The target is a DNA-binding transcriptional MerR regulator from Phreatobacter.

Target sequence: MMPRYRHPPRKTAVPAAAPQTASPEAASDPILISDLCSEYGVTARALRFYEENGLLRPRRKGNIRLYSQRDRDKVRLILLLRSAGFGVNDIVAHIAEGPGRDDPVRIALGPAQIKAKLDENRALLQTTEEAVTLLETWLSAVERGEPIP

Starting minibinder sequence: PLSPEEREARRILRIARRFYDEVKARGPIQFAEIYRRFAAQFGPGEAQRLLFAFISAKDEAEASQ

Backbone model:
């Protein structure tokens, strides 16, 4: 089985003109707060709250907030971190933005930070599981006409 | 008129707000537990959006205090 033909080496990075990768205005159309609410099922007030806490900084045109695709991606990461149990005040330290507009936004957590949050969530689950077990024992006794032990 | 996406988002948010109102007084909120309840009742396909809506409702309520 021979390998598929590999295309010749990409042309050097010396095109007659710079690649038309993007003009500044080739960034996507502006995204409105209502678009984010529709996409994520979240309230506009929560998005404004995240802005107030420094998690988002949309551009403004008059009274209208204009979000970029990067802002949209960042909202998803904010909600994921919240879902994992991170507080609003802590989230800014855990989202990495590269210096370039084209650099992706990503969650920035090390193994120790992840393990600490995992242990925290496991402890909460354990407490809940213990309460469920106790209540199951009580329900069984009462259903048999017996006193709660 | 609302788009299909906007109607769906409002439906999701109504469910999540009702759920938040039911649980907010009963003790500490654990999002993993809330997710499991949404997944059990509405299926895993909707559970993440419902959780996001729940979180936003909680954050909204606490921001107003």
């Amino acid at each position: 089985m021979m390998p598929r033909y590999r295309h010749p080496p990409r042309k050097t990075a010396v095109p007659a003109a710079a690649p038309q990768t993007a003009s500044p205005e080739a960034a996507s159309d502006p995204i409105l707060i209502s678009d984010l609410c529709s996409e994520y099922g979240v309230t506009a007030r929560a998005l404004r709250f995240y802005e107030e806490n420094g998690l988002l900084r949309p551009r403004r045109k008059g009274n209208i907030r204009l979000y970029s695709q990067r802002d949209r991606d960042k909202v998803r990461l904010i909600l994921l971190l919240r879902s994992a149990g991170f507080g609003v005040n802590d989230i800014v330290a855990h989202i990495a933005e590269g210096p370039g507009r084209d650099d992706p936004v990503r969650i920035a957590l090390g193994p120790a930070q992840i393990k600490a949050k995992l242990d925290e969530n496991r402890a909460l689950l354990q407490t809940t599981e213990e309460a469920v077990t106790l209540l199951e024992t009580w329900l069984s006794a009462v259903e048999r006409g017996e006193p709660i032990p | 008129p609302l788009s299909p996406e906007e109607r769906e988002a409002r439906r999701i948010l109504r469910i999540a707000r009702r759920f938040y109102d039911e649980v907010k007084a009963r003790g500490p909120i654990q999002f993993a537990e809330i997710y499991r309840r949404f997944a059990a009742q509405f299926g895993p396909g909707e559970a993440q959006r419902l959780l996001f809506a729940f979180i936003s409702a909680k954050d909204e309520a606490e921001a107003s205090q």

All structures and binding outcomes here are computed predictions, not measurements.

## Variant 1: Ala63

Binder Ala63, in helix 3, rests against target Phe49. With the replacement of alanine 63 to glycine, predicted affinity decreases relative to the running best, which remains the starting design.

Gly63 only grazes Phe49, suggesting that the methyl group supplies useful contact with the ring. Elsewhere, binder Ser64 gains a hydrogen bond to target Arg45, and binder Gln30 leaves target Leu125.

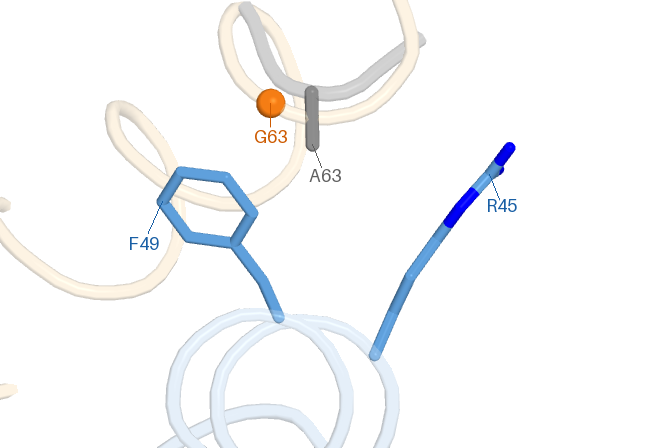
Alanine 63 to glycine, with the old side chain in gray, the new residue in orange, and target Arg45 and Phe49 in blue. Here and below, any dashes link polar atoms that lie close in one sampled model; some don't hold up in repeat predictions, and the text doesn't count them.

## Variant 2: Leu13

Binder Leu13, in helix 1, lies against target Thr43. The sequence containing leucine 13 to serine is predicted to bind the target much more loosely, so leucine stays.

Ser13 makes only glancing contact with target Gly41. Binder Ser56 and Glu60 gain hydrogen bonds to Thr43, but these apparently cannot make up for the lost nonpolar cover over this target loop.

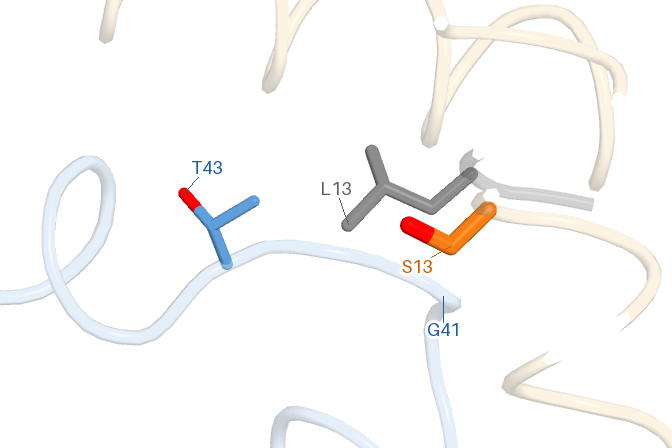
Leucine 13 to serine, beside target Gly41 and Thr43.

## Variant 3: Ser56

Binder Ser56, in helix 3, touches target Val42 and hydrogen bonds to the backbone of target Thr43. Once serine 56 is changed to aspartate, the modelled interaction is severely undermined, and the variant is dropped.

No reliable bound arrangement emerges, so new contacts cannot be read. A larger, charged group probably fits poorly so close to the loop, and aspartate cannot donate a hydrogen bond as a hydroxyl can.

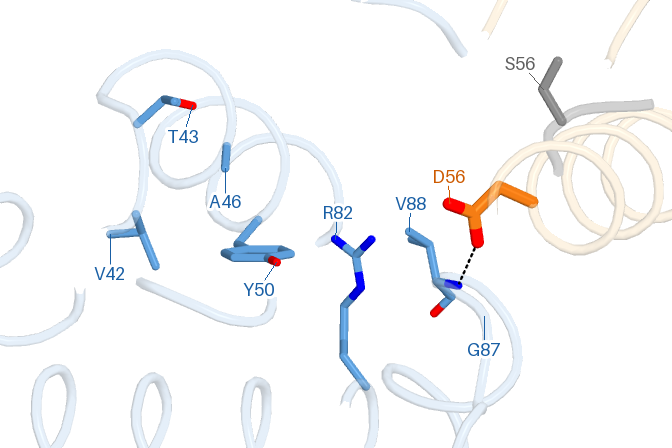
Serine 56 to aspartate, with target residues including Val42, Thr43, Ala46 and Tyr50.

## Variant 4: Glu60

Binder Glu60, in helix 3, lies along target Thr43 and Arg45. With glutamate 60 to leucine, computed affinity falls sharply relative to the running best, and glutamate is retained.

Leu60 touches target Arg45, Ala46 and Phe49, while binder Leu13 gains target Gly41 and Val42. However, binder Ser56 loses its hydrogen bond to the Thr43 backbone. Losing that bond, or the negative charge near Arg45, may outweigh the added packing.

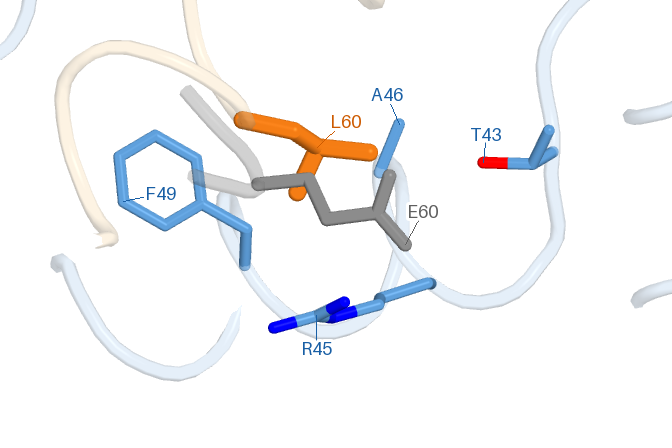
Glutamate 60 to leucine, among target Thr43, Arg45, Ala46 and Phe49.

## Variant 5: Phe52

Binder Phe52, in helix 3, sits against target Tyr40, Leu79 and Leu80. The sequence containing phenylalanine 52 to histidine is expected to bind more loosely and is set aside.

Of those partners, His52 keeps only Leu79. Binder Leu13 gains target Val42, and binder Gln30 loses target Leu125. The smaller, more polar ring is likely a poorer match for this hydrophobic patch.

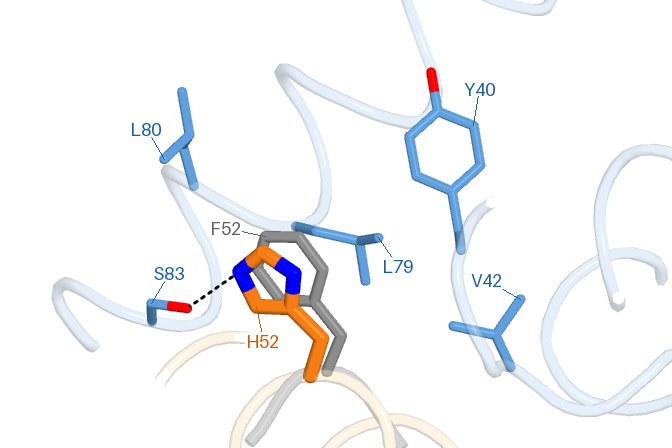
Phenylalanine 52 to histidine, with target residues including Tyr40, Leu79 and Leu80.

## Variant 6: Pro1

Pro1, in the binder's N-terminal loop, has no persistent contact with the target. Once proline 1 is changed to glycine, the predicted interaction is preserved about as in the running best, which keeps its proline.

Gly1 finds no lasting partner either, which is presumably why added flexibility here matters little.

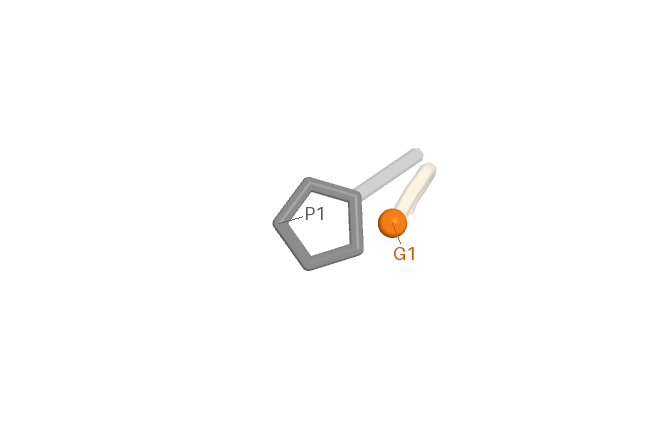
Proline 1 to glycine, with no target residue near enough to draw.

## Variant 7: Ile55

Binder Ile55, in helix 3, presses against target Arg82 and Ser83. With isoleucine 55 to serine, predicted affinity drops far below that of the running best, so isoleucine stays.

The variant cannot be placed on the target with confidence. A small hydroxyl side chain plausibly leaves a gap where the branched hydrocarbon covers the target helix.

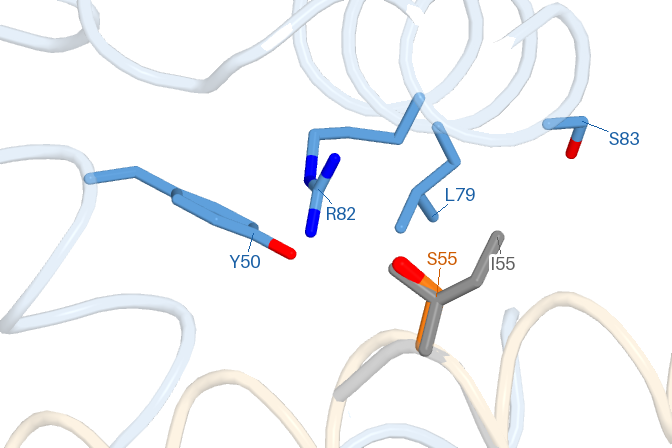
Isoleucine 55 to serine, with the variant overlaid on the earlier design's pose near target Tyr50, Leu79, Arg82 and Ser83.

## Variant 8: Glu60

The replacement is glutamate 60 to glutamine, at the helix 3 position that meets target Thr43 and Arg45. This sequence is predicted to bind much more loosely and is not carried forward.

Gln60 keeps both partners and adds a hydrogen bond to Thr43, so lost packing does not explain the result. Glutamine and leucine both remove the negative charge, which points to attraction toward Arg45 as the likely contribution of glutamate.

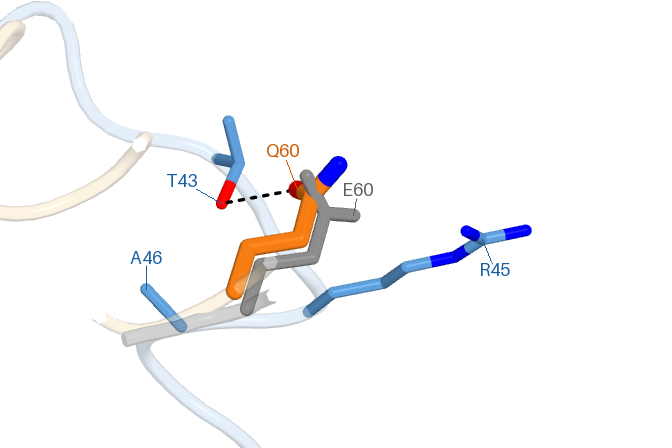
Glutamate 60 to glutamine, beside target Thr43, Arg45 and Ala46.

## Variant 9: Leu13

This variant changes leucine 13 to methionine, where binder helix 1 meets target Thr43. Once the replacement is made, the computed interaction is undermined, and leucine again stays.

Met13 touches target Val42 as well as Thr43, and binder Ser56 gains a hydrogen bond to Thr43. These contacts do not account for the decline. It is milder than with serine, so nonpolar bulk probably helps, with leucine's less flexible, branched shape perhaps fitting better.

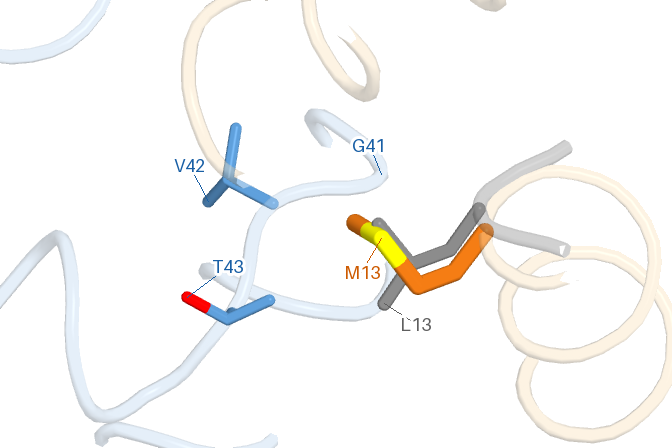
Leucine 13 to methionine, beside target Gly41, Val42 and Thr43.

## Variant 10: Ala32

Binder Ala32, in helix 2, makes no consistent target contact. With alanine 32 to valine, predicted affinity increases, and this variant becomes the running best.

Val32 reaches target Leu125, and binder Arg36 forms a salt bridge with target Glu129. Meanwhile, binder Gln30 gives up Leu125, and binder Phe31 gives up target Ser83. Valine's extra methyl groups likely bridge a gap to the hydrophobic face of this target helix.

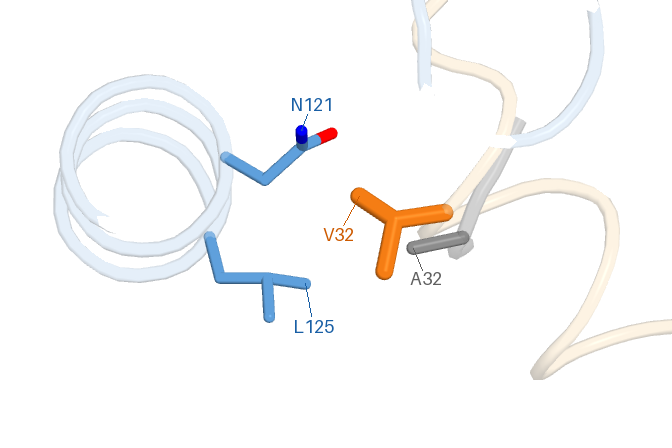
Alanine 32 to valine, beside target Asn121 and Leu125.

## Variant 11: Gln30

In the running best, binder loop residue Gln30 touches target Leu124 and hydrogen bonds to target Thr128. The sequence containing glutamine 30 to aspartate is modelled as binding far more loosely, so glutamine remains.

Asp30 contacts target Leu125 instead. Binder Val32 and Arg36 both lose Leu125, and binder Phe31 loses target Arg82. A shorter, charged side chain beside these leucines may displace the neighbouring stretch of helix 2.

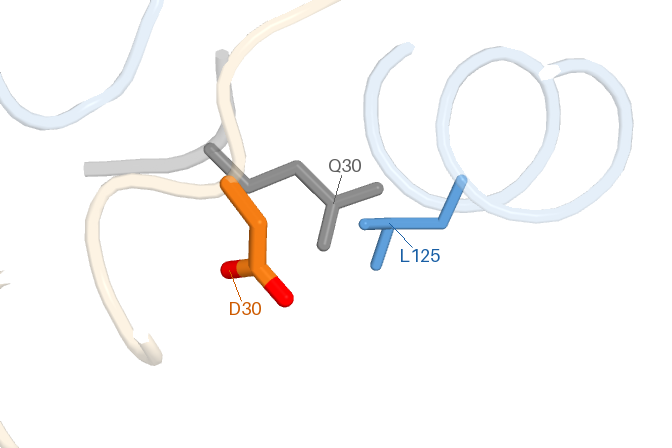
Glutamine 30 to aspartate near target Leu125, with the old binder overlaid on the new pose.

## Variant 12: Ala63

Alanine 63 to glycine is now tried with Val32 present, and the helix 3 alanine still rests on target Phe49. Once the replacement is made, the predicted interaction is weakened, leaving the running best unchanged.

Gly63 again hardly reaches Phe49. The same result in both backgrounds suggests a local cost, from the missing methyl group or from glycine's tendency to loosen helices.

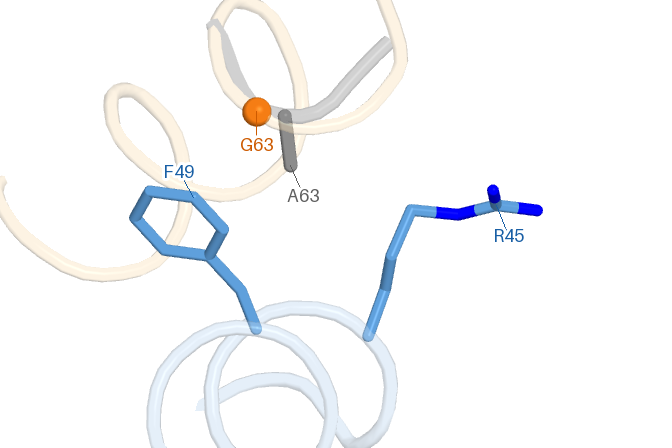
Alanine 63 to glycine, beside target Arg45 and Phe49.

## Variant 13: Arg36

Binder Arg36, in helix 2, lies on target Leu125 and forms a salt bridge with target Glu129. With arginine 36 to tyrosine, computed affinity increases, and the running best now carries both Val32 and Tyr36.

Tyr36 keeps Leu125 but loses the salt bridge, while binder Val32 gains target Asn121 and Leu124. An aromatic ring may suit the leucine better and let helix 2 settle closer. The salt bridge may have been worth little, as is common when water competes for the charges.

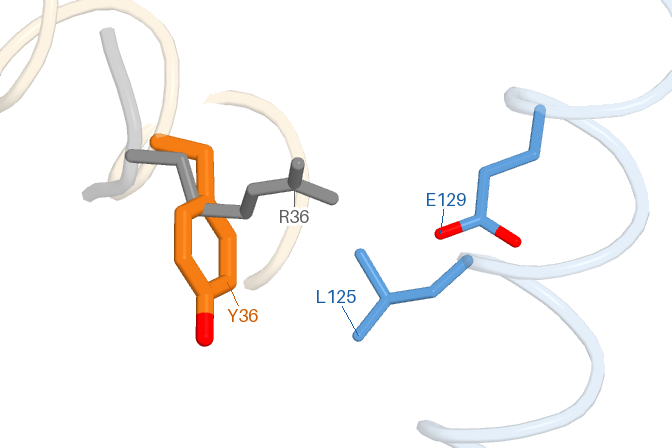
Arginine 36 to tyrosine, beside target Leu125 and Glu129.

## Variant 14: Phe31

Binder Phe31, in helix 2, leans against target Arg82. The sequence containing phenylalanine 31 to lysine is expected to bind much more loosely and is discarded.

Its position on the target is too uncertain to assign contacts. Aromatic rings pair well with arginine, whereas lysine probably both sacrifices that surface and introduces charge repulsion.

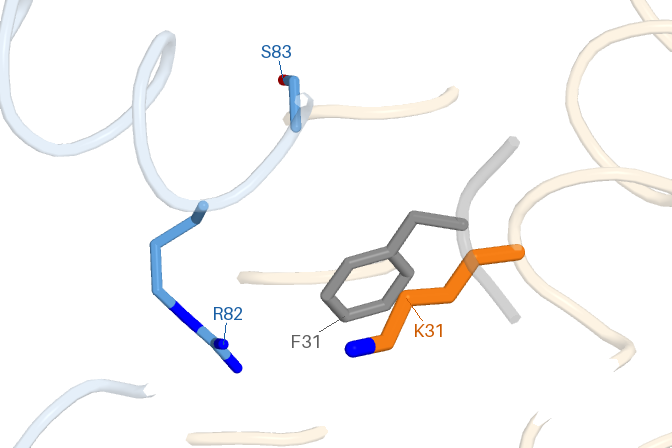
Phenylalanine 31 to lysine, with the variant overlaid on the earlier design's pose near target Arg82 and Ser83.

## Variant 15: Val32

Binder Val32, in helix 2, now sits among target Asn121, Leu124 and Leu125. Once valine 32 is changed to leucine, the modelled interaction is strongly undermined, and valine is kept.

No dependable binding geometry is found. Because leucine is also hydrophobic, the likely problem is shape, with the longer side chain crowding the target helix.

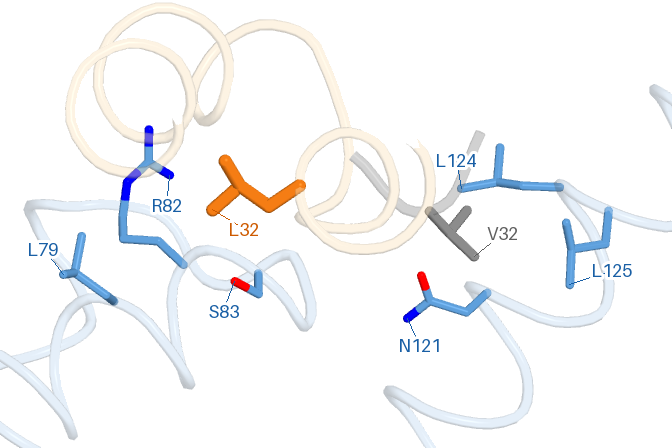
Valine 32 to leucine, with the variant overlaid on the earlier design's pose among target residues including Asn121, Leu124 and Leu125.

## Variant 16: Val32

The replacement is valine 32 to histidine, at the same binder position facing target Asn121, Leu124 and Leu125. Predicted affinity decreases greatly relative to the running best, which stands.

His32 retains only Leu125. Binder Tyr36 loses Leu125 and binder Leu51 loses target Ser83, although binder Phe31 regains Ser83. Taken with alanine and leucine, this suggests a space suited to a compact, branched, nonpolar side chain.

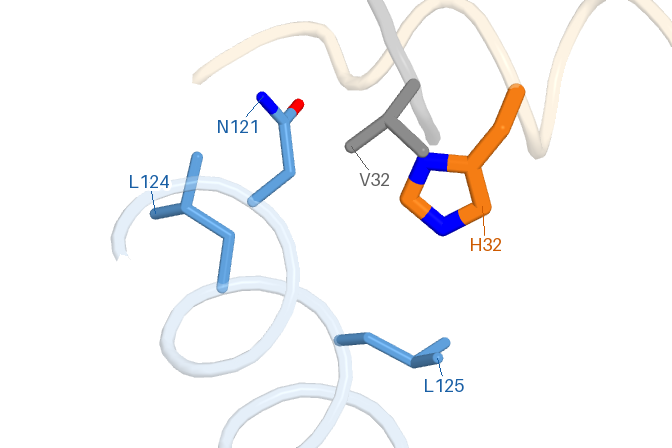
Valine 32 to histidine, beside target Asn121, Leu124 and Leu125.

## The resulting design

The overall best is variant 13, which combines alanine 32 to valine with arginine 36 to tyrosine. It is predicted to bind far better than the starting design, and its interface is modelled with confidence.

Final sequence: PLSPEEREARRILRIARRFYDEVKARGPIQFVEIYYRFAAQFGPGEAQRLLFAFISAKDEAEASQ

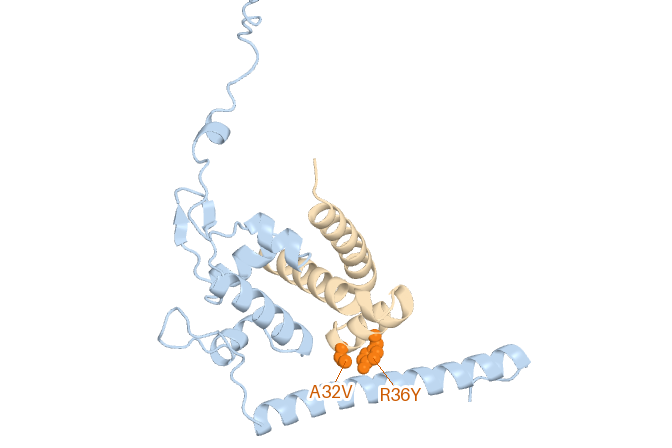
The whole final complex, with the target in pale blue, the binder in pale orange, and the changed side chains, Val32 and Tyr36, as orange spheres.

## What the predictions favor

Binder helix 3 carries much of the interface. The predictions favor hydrophobic Phe52 against target Leu79 and Leu80, and Ile55 against target Arg82 and Ser83. They also favor small, polar Ser56 at the target Thr43 backbone, negatively charged Glu60 near target Arg45, and the methyl group of Ala63 on target Phe49. In helix 1, leucine is preferred at position 13, over target Thr43.

Binder Asp59 hydrogen bonds to target Tyr50 and pairs with target Arg82, while binder Arg49 bonds to the backbone of target Ser38 and Glu39. Neither is varied, so their importance is untested, as is any cost of binder Lys58 lying near the like-charged Arg82.

The predicted gains come from helix 2, where compact Val32 meets target Asn121, Leu124 and Leu125, and aromatic Tyr36 also covers Leu125. Nearby, the predictions favor neutral Gln30 beside target Leu124 and aromatic Phe31 against target Arg82.

On the binder, they argue against polar replacements at 13, 31, 52 and 55, aspartate at 30 or 56, a neutral residue at 60, glycine at 63, and side chains larger than valine at 32. Overall, they favor matching size and charge to each site over simply adding contacts.